The target is a DUF3887 domain-containing protein from Flavobacterium kingsejongi: MLTINHLLEMKKLFILSFVLLSTLCYSQAEETGKAFITTLFGKKDMAKSITYLDATISSELTKENLGEIIQQIEGQLGKFKSIISVKKEGSVFYYYSDFEKAKIDIQLSFTEANKINGFYFVPHEEK

The starting design is a 64-residue minibinder: SKYFFFFIFPDKDGKLIREEIIIDNMDDPEIEKLVKELLDEPKNNQDPDKMLELIQKIKERLNQ

Predicted starting complex, target first:
């Protein structure tokens, strides 16, 4: 005999699975951005850094080009130290980051597949 | 105070755009307006043509 309790438990499992799936997607994008920044600036591993990027960027980007970009940024900001905090606004994540000469936002935008399709370095604004 | 910006994004044709902007002060109201528009673009539309247009306008204004 199928009871009302079994049906209620199945509905609870579906709801819990949906909530868990949504949470994992959000966490995955935020963690991808942290990994990209620390791999790029901390480890200086250009090949690994490129793997976090959407093909729209990575198809035009060599390890040499990415290295040049990082040298240009560190020339202005000094060496990367750490990520201070993370904030999400819409589909964009802001990584408030500590560099030797300044604290700035590293702004990352993501595809629906949680790949980075744009990255920007901008002054930090307190809210 | 010095304001540093760096933008990396693909244009409409898939070509990678790399643009640096350094602003020594934000006293110019037109620069402030253009910077606000530029920083807002990725939040809403992420239109690469509009972003490049705004970057070029800021650079032209800074060279006056």
């Amino acid at each position: 005999m199928l009871t009302i309790n079994h049906l209620l438990e199945m509905k609870k499992l579906f709801i819990l699975s949906f909530v868990l799936l949504s949470t994992l997607c959000y966490s995955q994008a935020e963690e991808t951005g942290k990994a990209f920044i620390t791999t790029l600036f901390g480890k200086k591993d250009m090949a690994k850094s490129i793997t976090y990027l959407d093909a729209t960027i990575s198809s035009e980007l060599t390890k040499e080009n990415l290295g040049e970009i990082i040298q240009q940024i560190e020339g202005q900001l000094g060496k990367f130290k750490s990520i201070i905090s993370v904030k999400k606004e819409g589909s964009v994540f802001y990584y408030y980051s500590d560099f030797e000469k300044a604290k700035i936002d590293i702004q990352l935008s993501f595809t629906e597949a949680n790949k980075i399709n744009g990255f920007y370095f901008v002054p930090h604004e307190e809210k | 105070s010095k304001y540093f910006f760096f933008f990396i994004f693909p244009d409409k044709d898939g070509k990678l755009i790399r643009e640096e902007i350094i602003i020594d002060n934000m006293d110019d109201p037109e620069i402030e307006k253009l910077v606000k528009e530029l920083l807002d673009e990725p939040k809403n539309n992420q239109d690469p043509d509009k972003m490049l247009e705004l970057i070029q306008k800021i650079k032209e204004r800074l060279n006056q």

The binder's first strand pairs with the target strand carrying Phe119, Tyr120, Phe121 and Val122. On one side lie target helices bearing Ile57, Glu60, Glu68, Ile69, Gln72, Ile73 and Gln76; on the other lie target strand residues such as Glu89 and Gln107. Every structure and outcome here is a computational prediction, and none comes from an assay. Each candidate is made from the best design so far, called the parent, and compared with it.

## Candidate 1

What happens when the binder's Glu20 goes to Val and Leu39 to Val?

The candidate comes out behind in the prediction. Glu20, on the second strand, hydrogen-bonds to target Gln72, which a valine side chain cannot do. In the first helix, Val39 gives up leucine's packing on target Val122, though its backbone bonds to target Gln107. Either loss could be responsible, and neither change is kept.

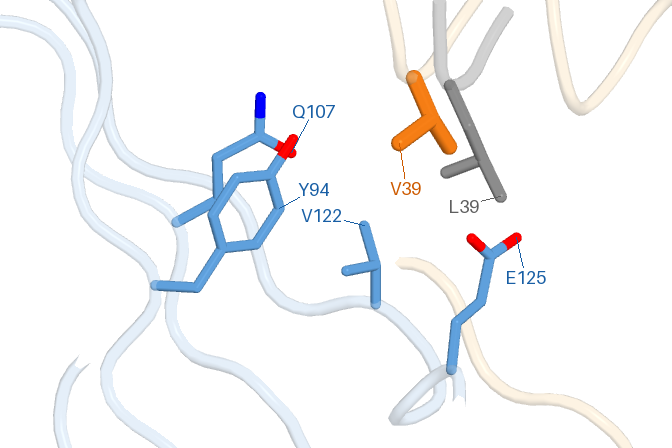
Leu39 to Val, with the old side chain in gray, the new one in orange, and target Tyr94, Gln107, Val122 and Glu125 in blue. In every panel, a dashed line is a polar contact in that particular model; the text follows the consensus of the predictions, so the two can differ.

## Candidate 2

How does the binder fare with Phe6 to Leu, in its first strand?

By the model it is more likely to bind, and it becomes the parent. Leucine retains the packing on target Gln72, Ile73 and Phe121 and the backbone hydrogen bond to Phe121, while losing touch with Ile69. No added contact explains the gain; perhaps a smaller, flexible hydrophobic side chain fits more comfortably between the target's helix and strand.

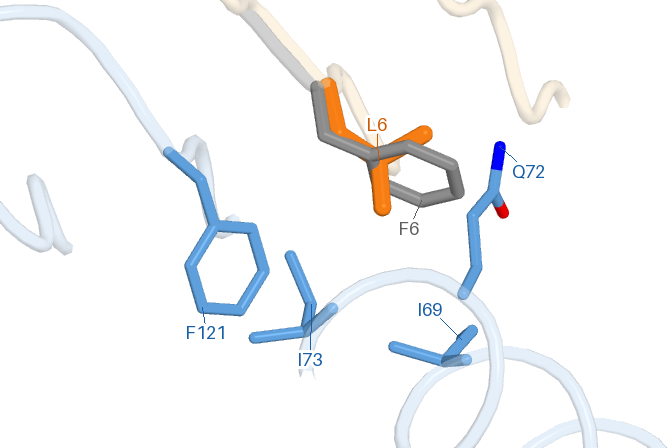
Phe6 to Leu beside target Ile69, Gln72, Ile73 and Phe121.

## Candidate 3

What does Leu39 to Gln do in the binder's first helix?

It leaves the design less likely to bind, by the model. Leucine rests against target Val122, whereas glutamine only grazes that residue and its neighbours. A polar amide is probably a poor substitute for this hydrophobic contact, so Leu39 stays.

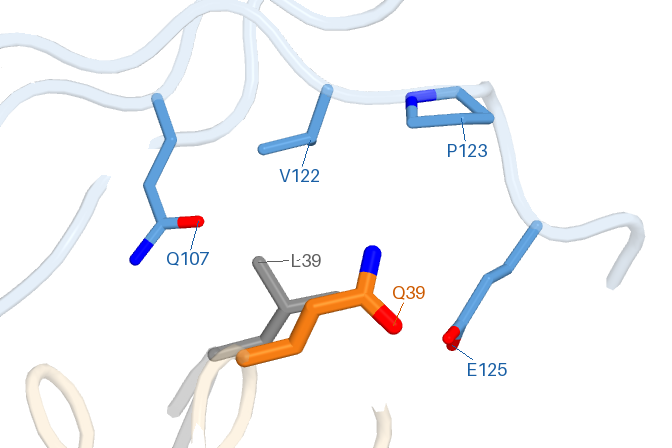
Leu39 to Gln near target Gln107, Val122, Pro123 and Glu125.

## Candidate 4

Does Leu16 to Ile, on the binder's second strand, make a difference?

The prediction puts it about level with the parent, which is retained. Both side chains touch target Ile57, but isoleucine trades target Leu61 for Glu60, and binder Pro10 slips off target Thr56. The site seems to accept either of these similar hydrophobic shapes.

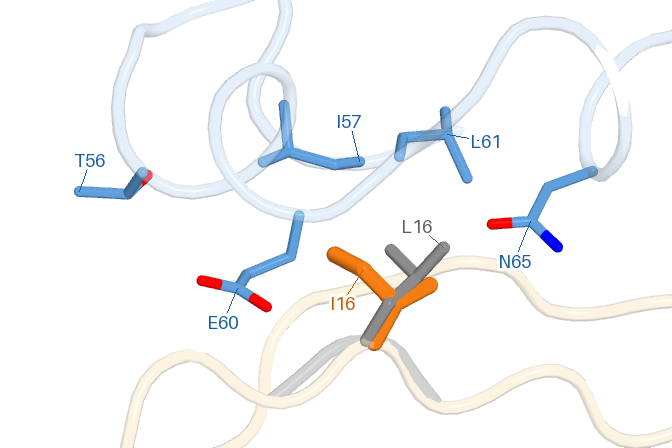
Leu16 to Ile among target Ile57, Glu60 and Leu61.

## Candidate 5

Where do Leu16 to Val and Gln46 to Asn leave the binder?

This candidate comes out ahead in the prediction, and both changes carry forward into the new parent. Val16 contacts target Ile57 and Glu60 in place of Ile57 and Leu61. In a binder loop, the shorter Asn46 loses glutamine's hydrogen bond to target Asn117 and only brushes the surface. These contacts do not explain the improvement, and neither change can be credited alone.

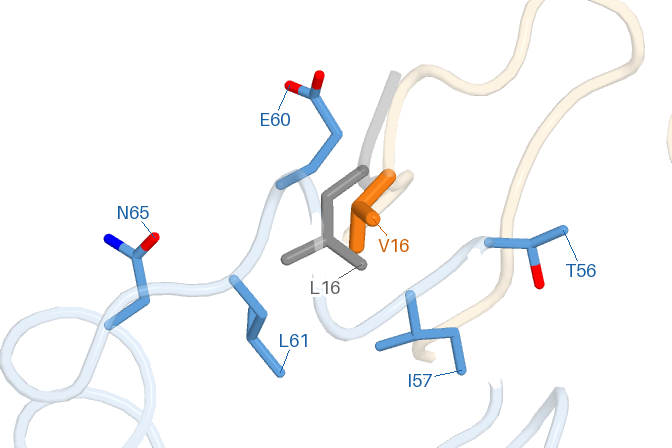
Leu16 to Val with target Ile57, Glu60 and Leu61.

## Candidate 6

What follows from Phe9 to Leu in the binder's first strand?

The model makes this candidate less likely to bind, so Phe9 stays. Leucine still touches target Tyr120, and nearby contacts shift, with binder Pro10 leaving target Thr56 and binder Val16 reaching target Leu61. A flat aromatic ring may lie against the tyrosine better than a branched chain does.

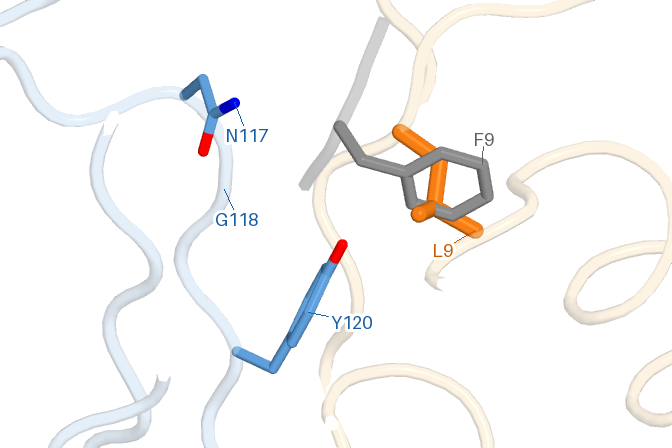
Phe9 to Leu next to target Asn117, Gly118 and Tyr120.

## Candidate 7

How does the model judge Met51 to Phe, in the binder's second helix?

It falls far behind in the prediction and is dropped. Both residues pack against target Tyr120, so the contacts offer no explanation. One possibility is that flexible methionine fits a space that a rigid ring cannot fill without disturbing its neighbours.

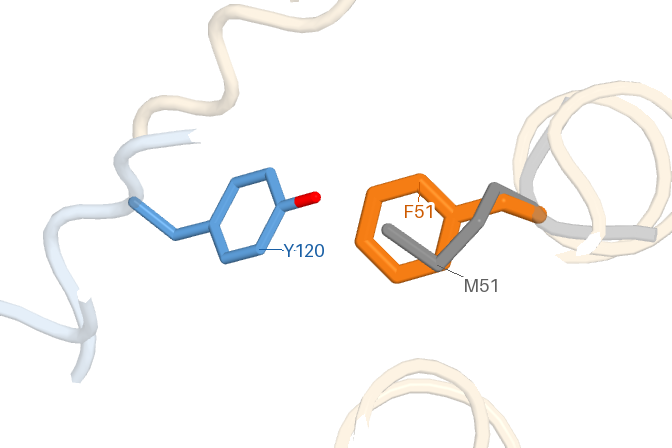
Met51 to Phe beside target Tyr120.

## Candidate 8

What comes of Phe5 to Ala together with Ile8 to Trp, both in the binder's first strand?

The pair makes binding much less likely, by the model, and is not kept. Ala5 still meets target Val122 but cannot reach Pro123 as phenylalanine does. Trp8 keeps target Ile69 and the backbone bond to Phe119, gains Ile57 and Leu61, and loses Phe121. Lost packing at position 5, crowding at position 8, or both could be the cause.

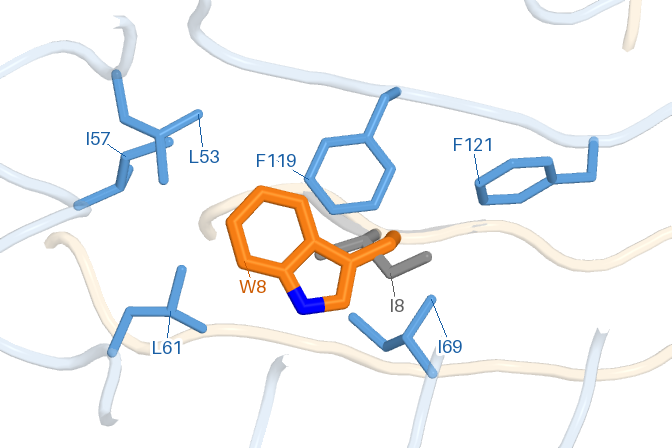
Ile8 to Trp among target Ile57, Leu61, Ile69, Phe119 and Phe121.

## Candidate 9

How do the binder changes Leu6 to Tyr and Val16 to Tyr turn out?

The candidate comes out behind in the prediction, and the parent stands. Tyr6 adds packing on target Ile69 and a hydrogen bond to Gln72. Tyr16 leaves target Ile57 for Leu61 and bonds to Asn65. Meanwhile, binder Ile8 loses target Phe121, and binder Glu20 loses its bond to target Gln72. The larger rings may gain their contacts at their neighbours' expense, though their effects cannot be separated.

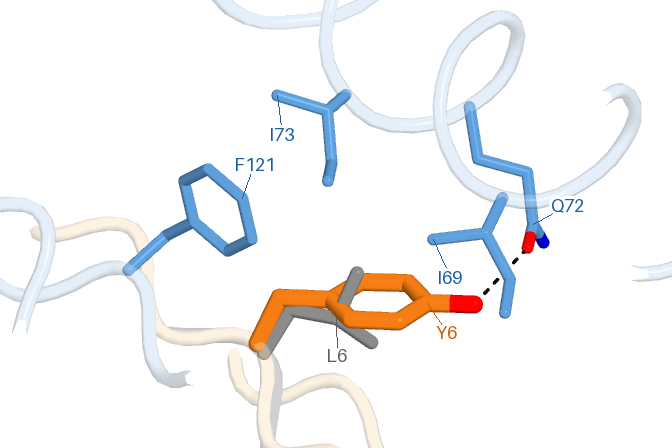
Leu6 to Tyr with target Ile69, Gln72, Ile73 and Phe121.

## Candidate 10

What is the effect of Leu6 to Asp with Arg18 to Met in the binder?

By the model, the result is far less likely to bind, and both changes are discarded. Asp6 stops packing on target Gln72 and puts a charge beside hydrophobic Ile73 and Phe121. On the second strand, Met18 keeps target Ile69 but lacks arginine's salt bridge to Glu68 and hydrogen bond to Gln72. Both changes are plausibly costly.

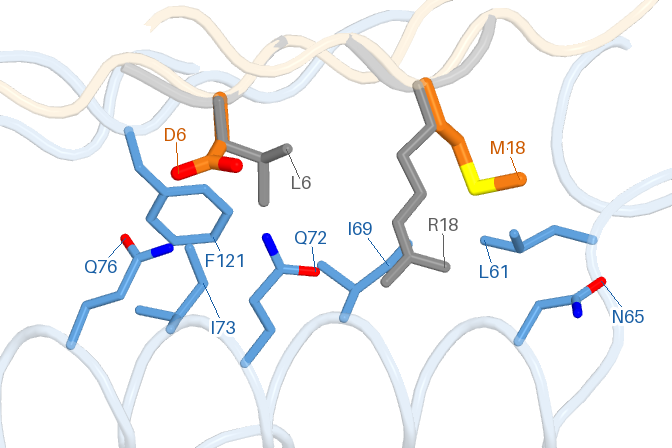
Leu6 to Asp and Arg18 to Met near target Ile69, Gln72, Ile73 and Phe121.

## Candidate 11

What happens with Phe4 to Ile, early in the binder's first strand?

The prediction places it far behind the parent. Phenylalanine spans target Ile73 and Gln76, while isoleucine reaches only Gln76. Binder Glu20 gains a hydrogen bond to that glutamine, but it apparently cannot make up for the lost hydrophobic packing. Phe4 stays.

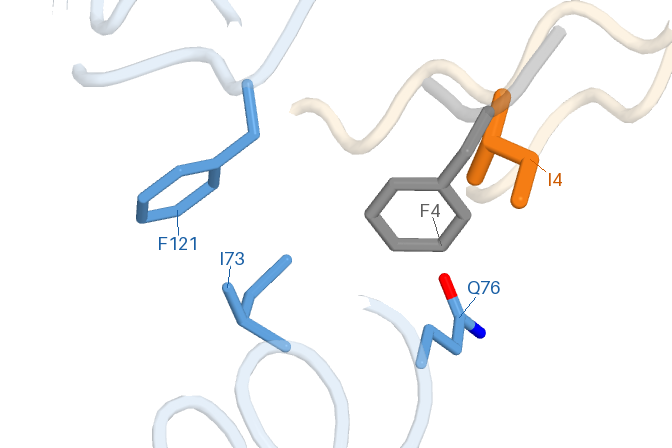
Phe4 to Ile beside target Ile73, Gln76 and Phe121.

## Candidate 12

How does Arg18 to Tyr affect the binder?

Binding becomes much less likely, by the model, so arginine remains. Tyrosine packs on target Leu61 and Ile69 but makes neither the salt bridge to Glu68 nor the hydrogen bond to Gln72. Binder Leu6 also loses contact with target Gln72. Ring packing seems a poor exchange for polar pairing here.

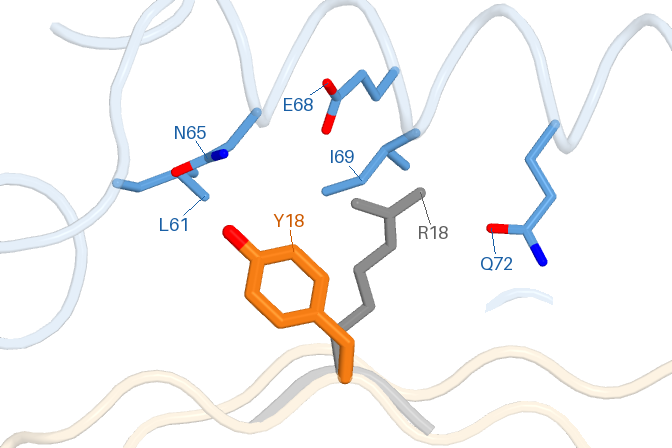
Arg18 to Tyr near target Leu61, Glu68, Ile69 and Gln72.

## Candidate 13

Where does Phe9 to His put the binder?

It comes out far behind in the prediction and is set aside. Histidine still lies against target Tyr120, although binder Ile8 loses target Phe121. Since this smaller, more polar ring does so poorly, the position probably needs hydrophobic surface as well as a flat shape.

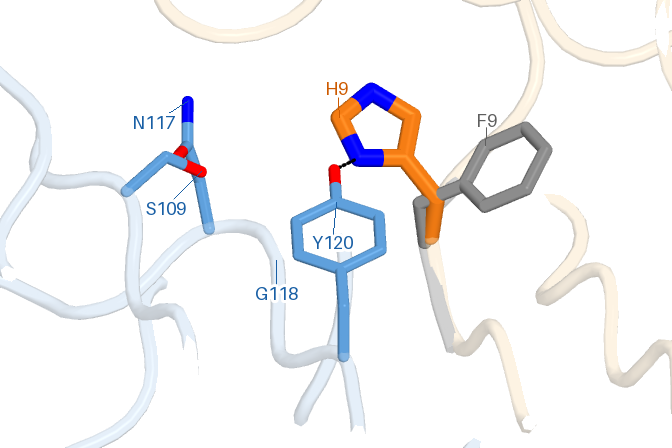
Phe9 to His with target Ser109, Asn117 and Tyr120.

## Candidate 14

What does the prediction make of Arg18 to Asn in the binder?

The candidate is about as likely to bind as the parent, which stays in place. Asparagine gives up the salt bridge to target Glu68 and the packing on Ile69, yet keeps a hydrogen bond to Gln72. That bond, missing with both methionine and tyrosine, may matter more than the positive charge.

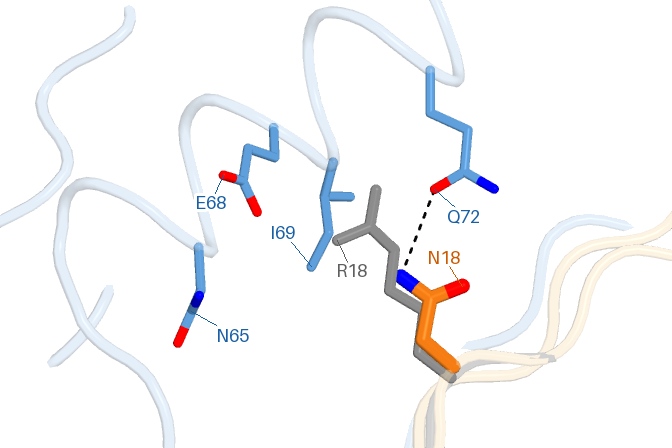
Arg18 to Asn near target Glu68, Ile69 and Gln72.

## Candidate 15

How does the binder do with Leu6 to Glu?

It is less likely to bind, by the model, and Leu6 stays. Glutamate keeps the backbone bond to target Phe121 and the packing on Ile73 and Phe121, but loses Gln72. Binder Arg18 also loses its salt bridge to target Glu68. Holding a charge against hydrophobic side chains probably carries a cost, because it sheds water without finding a partner.

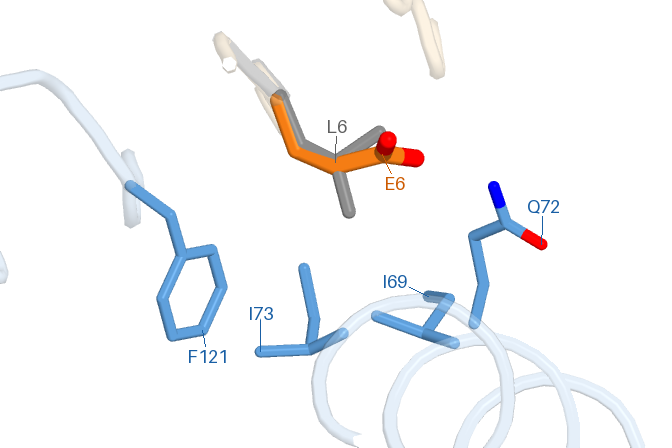
Leu6 to Glu among target Ile69, Gln72, Ile73 and Phe121.

## Candidate 16

What results from Arg18 to Leu in the binder?

The candidate lands far behind in the prediction and is not kept. Leucine retains only the packing on target Ile69, and binder Leu6 again parts from target Gln72. Every variant at position 18 that lacks the hydrogen bond to Gln72 does badly, which supports the inference that this bond matters.

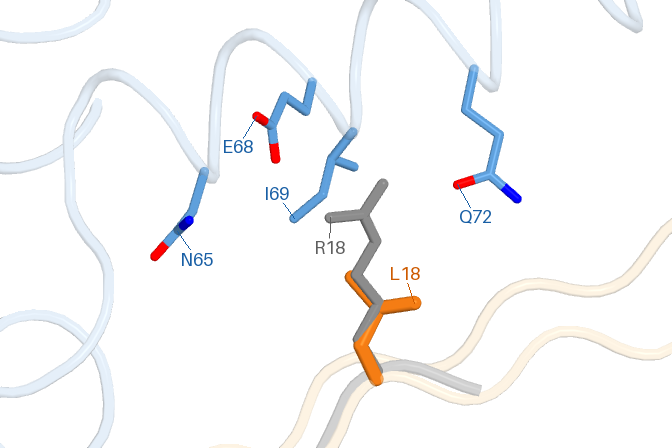
Arg18 to Leu beside target Glu68, Ile69 and Gln72.

## Candidate 17

What do Leu6 to Gln and Ile22 to Trp do together in the binder?

They make it far less likely to bind, by the model, so the parent is unchanged. Gln6 hydrogen-bonds to target Gln72 but gives up the packing on Ile73 and Phe121. On the second strand, Trp22 presses on target Gln76, which isoleucine hardly reaches, while binder Phe4 loses that contact. Polarity at position 6 or displacement by the bulky ring could each contribute.

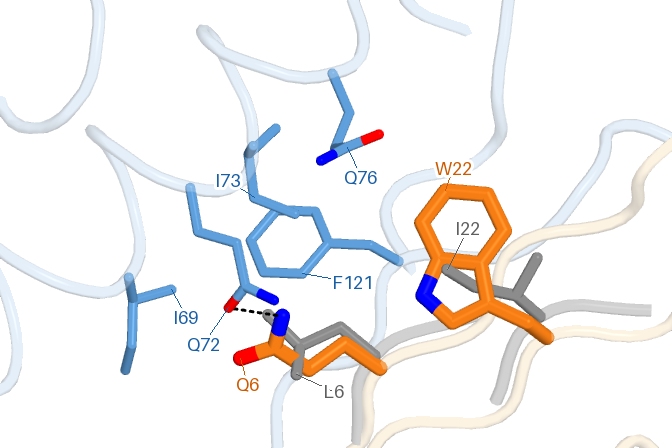
Leu6 to Gln and Ile22 to Trp with target Gln72, Ile73, Gln76 and Phe121.

## Candidate 18

How does Phe9 to Asn turn out for the binder?

This candidate comes out far behind in the prediction and is dropped. The model cannot place it on the target with confidence, so its contacts cannot be read. Losing phenylalanine's broad hydrophobic face against target Tyr120 is a likely cause, consistent with the leucine and histidine results.

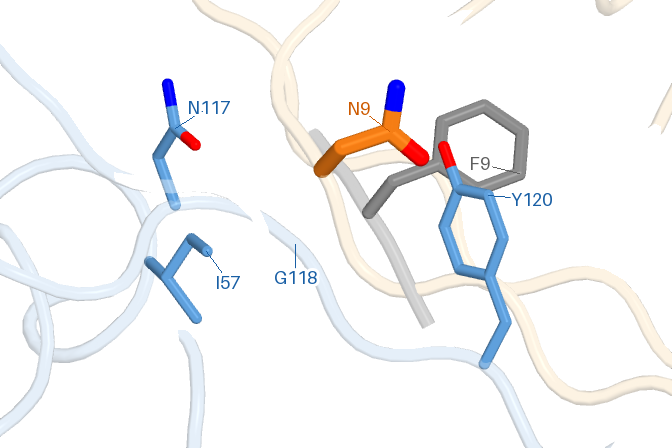
Phe9 to Asn near target Ile57, Asn117, Gly118 and Tyr120.

## The best design and what the target favors

Candidate 5 is the best overall, carrying Phe6 to Leu, Leu16 to Val and Gln46 to Asn. By the model it is far more likely to bind than the starting design, and its interface is predicted with confidence.

Its sequence is: SKYFFLFIFPDKDGKVIREEIIIDNMDDPEIEKLVKELLDEPKNNNDPDKMLELIQKIKERLNQ

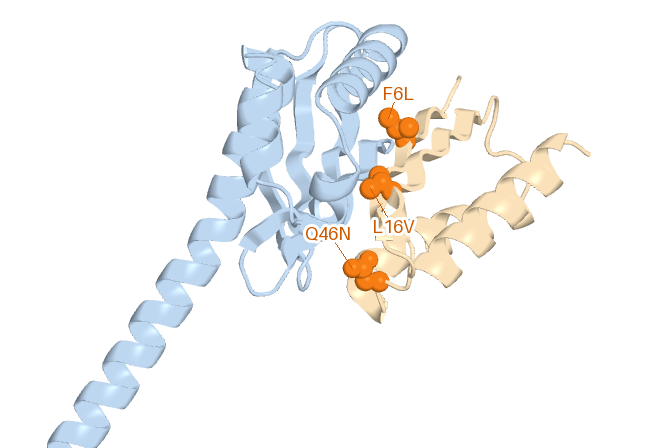
The final complex, with the target in pale blue, the binder in pale orange, and the side chains that differ from the start as orange spheres.

The predictions favor a hydrophobic binder strand whose backbone pairs with target Phe121 and Phe119 through positions 6 and 8. On the face toward the target's helices, they favor Phe4 against target Ile73 and Gln76, and a medium-sized hydrophobic side chain, leucine, at position 6. On the other face, binder Phe9 and flexible Met51 are preferred against target Tyr120, and Leu39 against target Val122. Binder Phe5, Phe7 and Ile8 also line the interface, though none is tested alone.

On the binder's second strand, the predictions favor a compact hydrophobic residue at position 16, near target Ile57, and a side chain at position 18 that hydrogen-bonds to target Gln72, either arginine or asparagine. They weigh against charge at position 6, polar residues at 9 and 39, smaller side chains at 4 and 9, hydrophobic replacements at 18, and a rigid ring at 51. Candidates that gain contacts through bulky rings at 8, 16 or 22 also fall behind, although each carries a second change.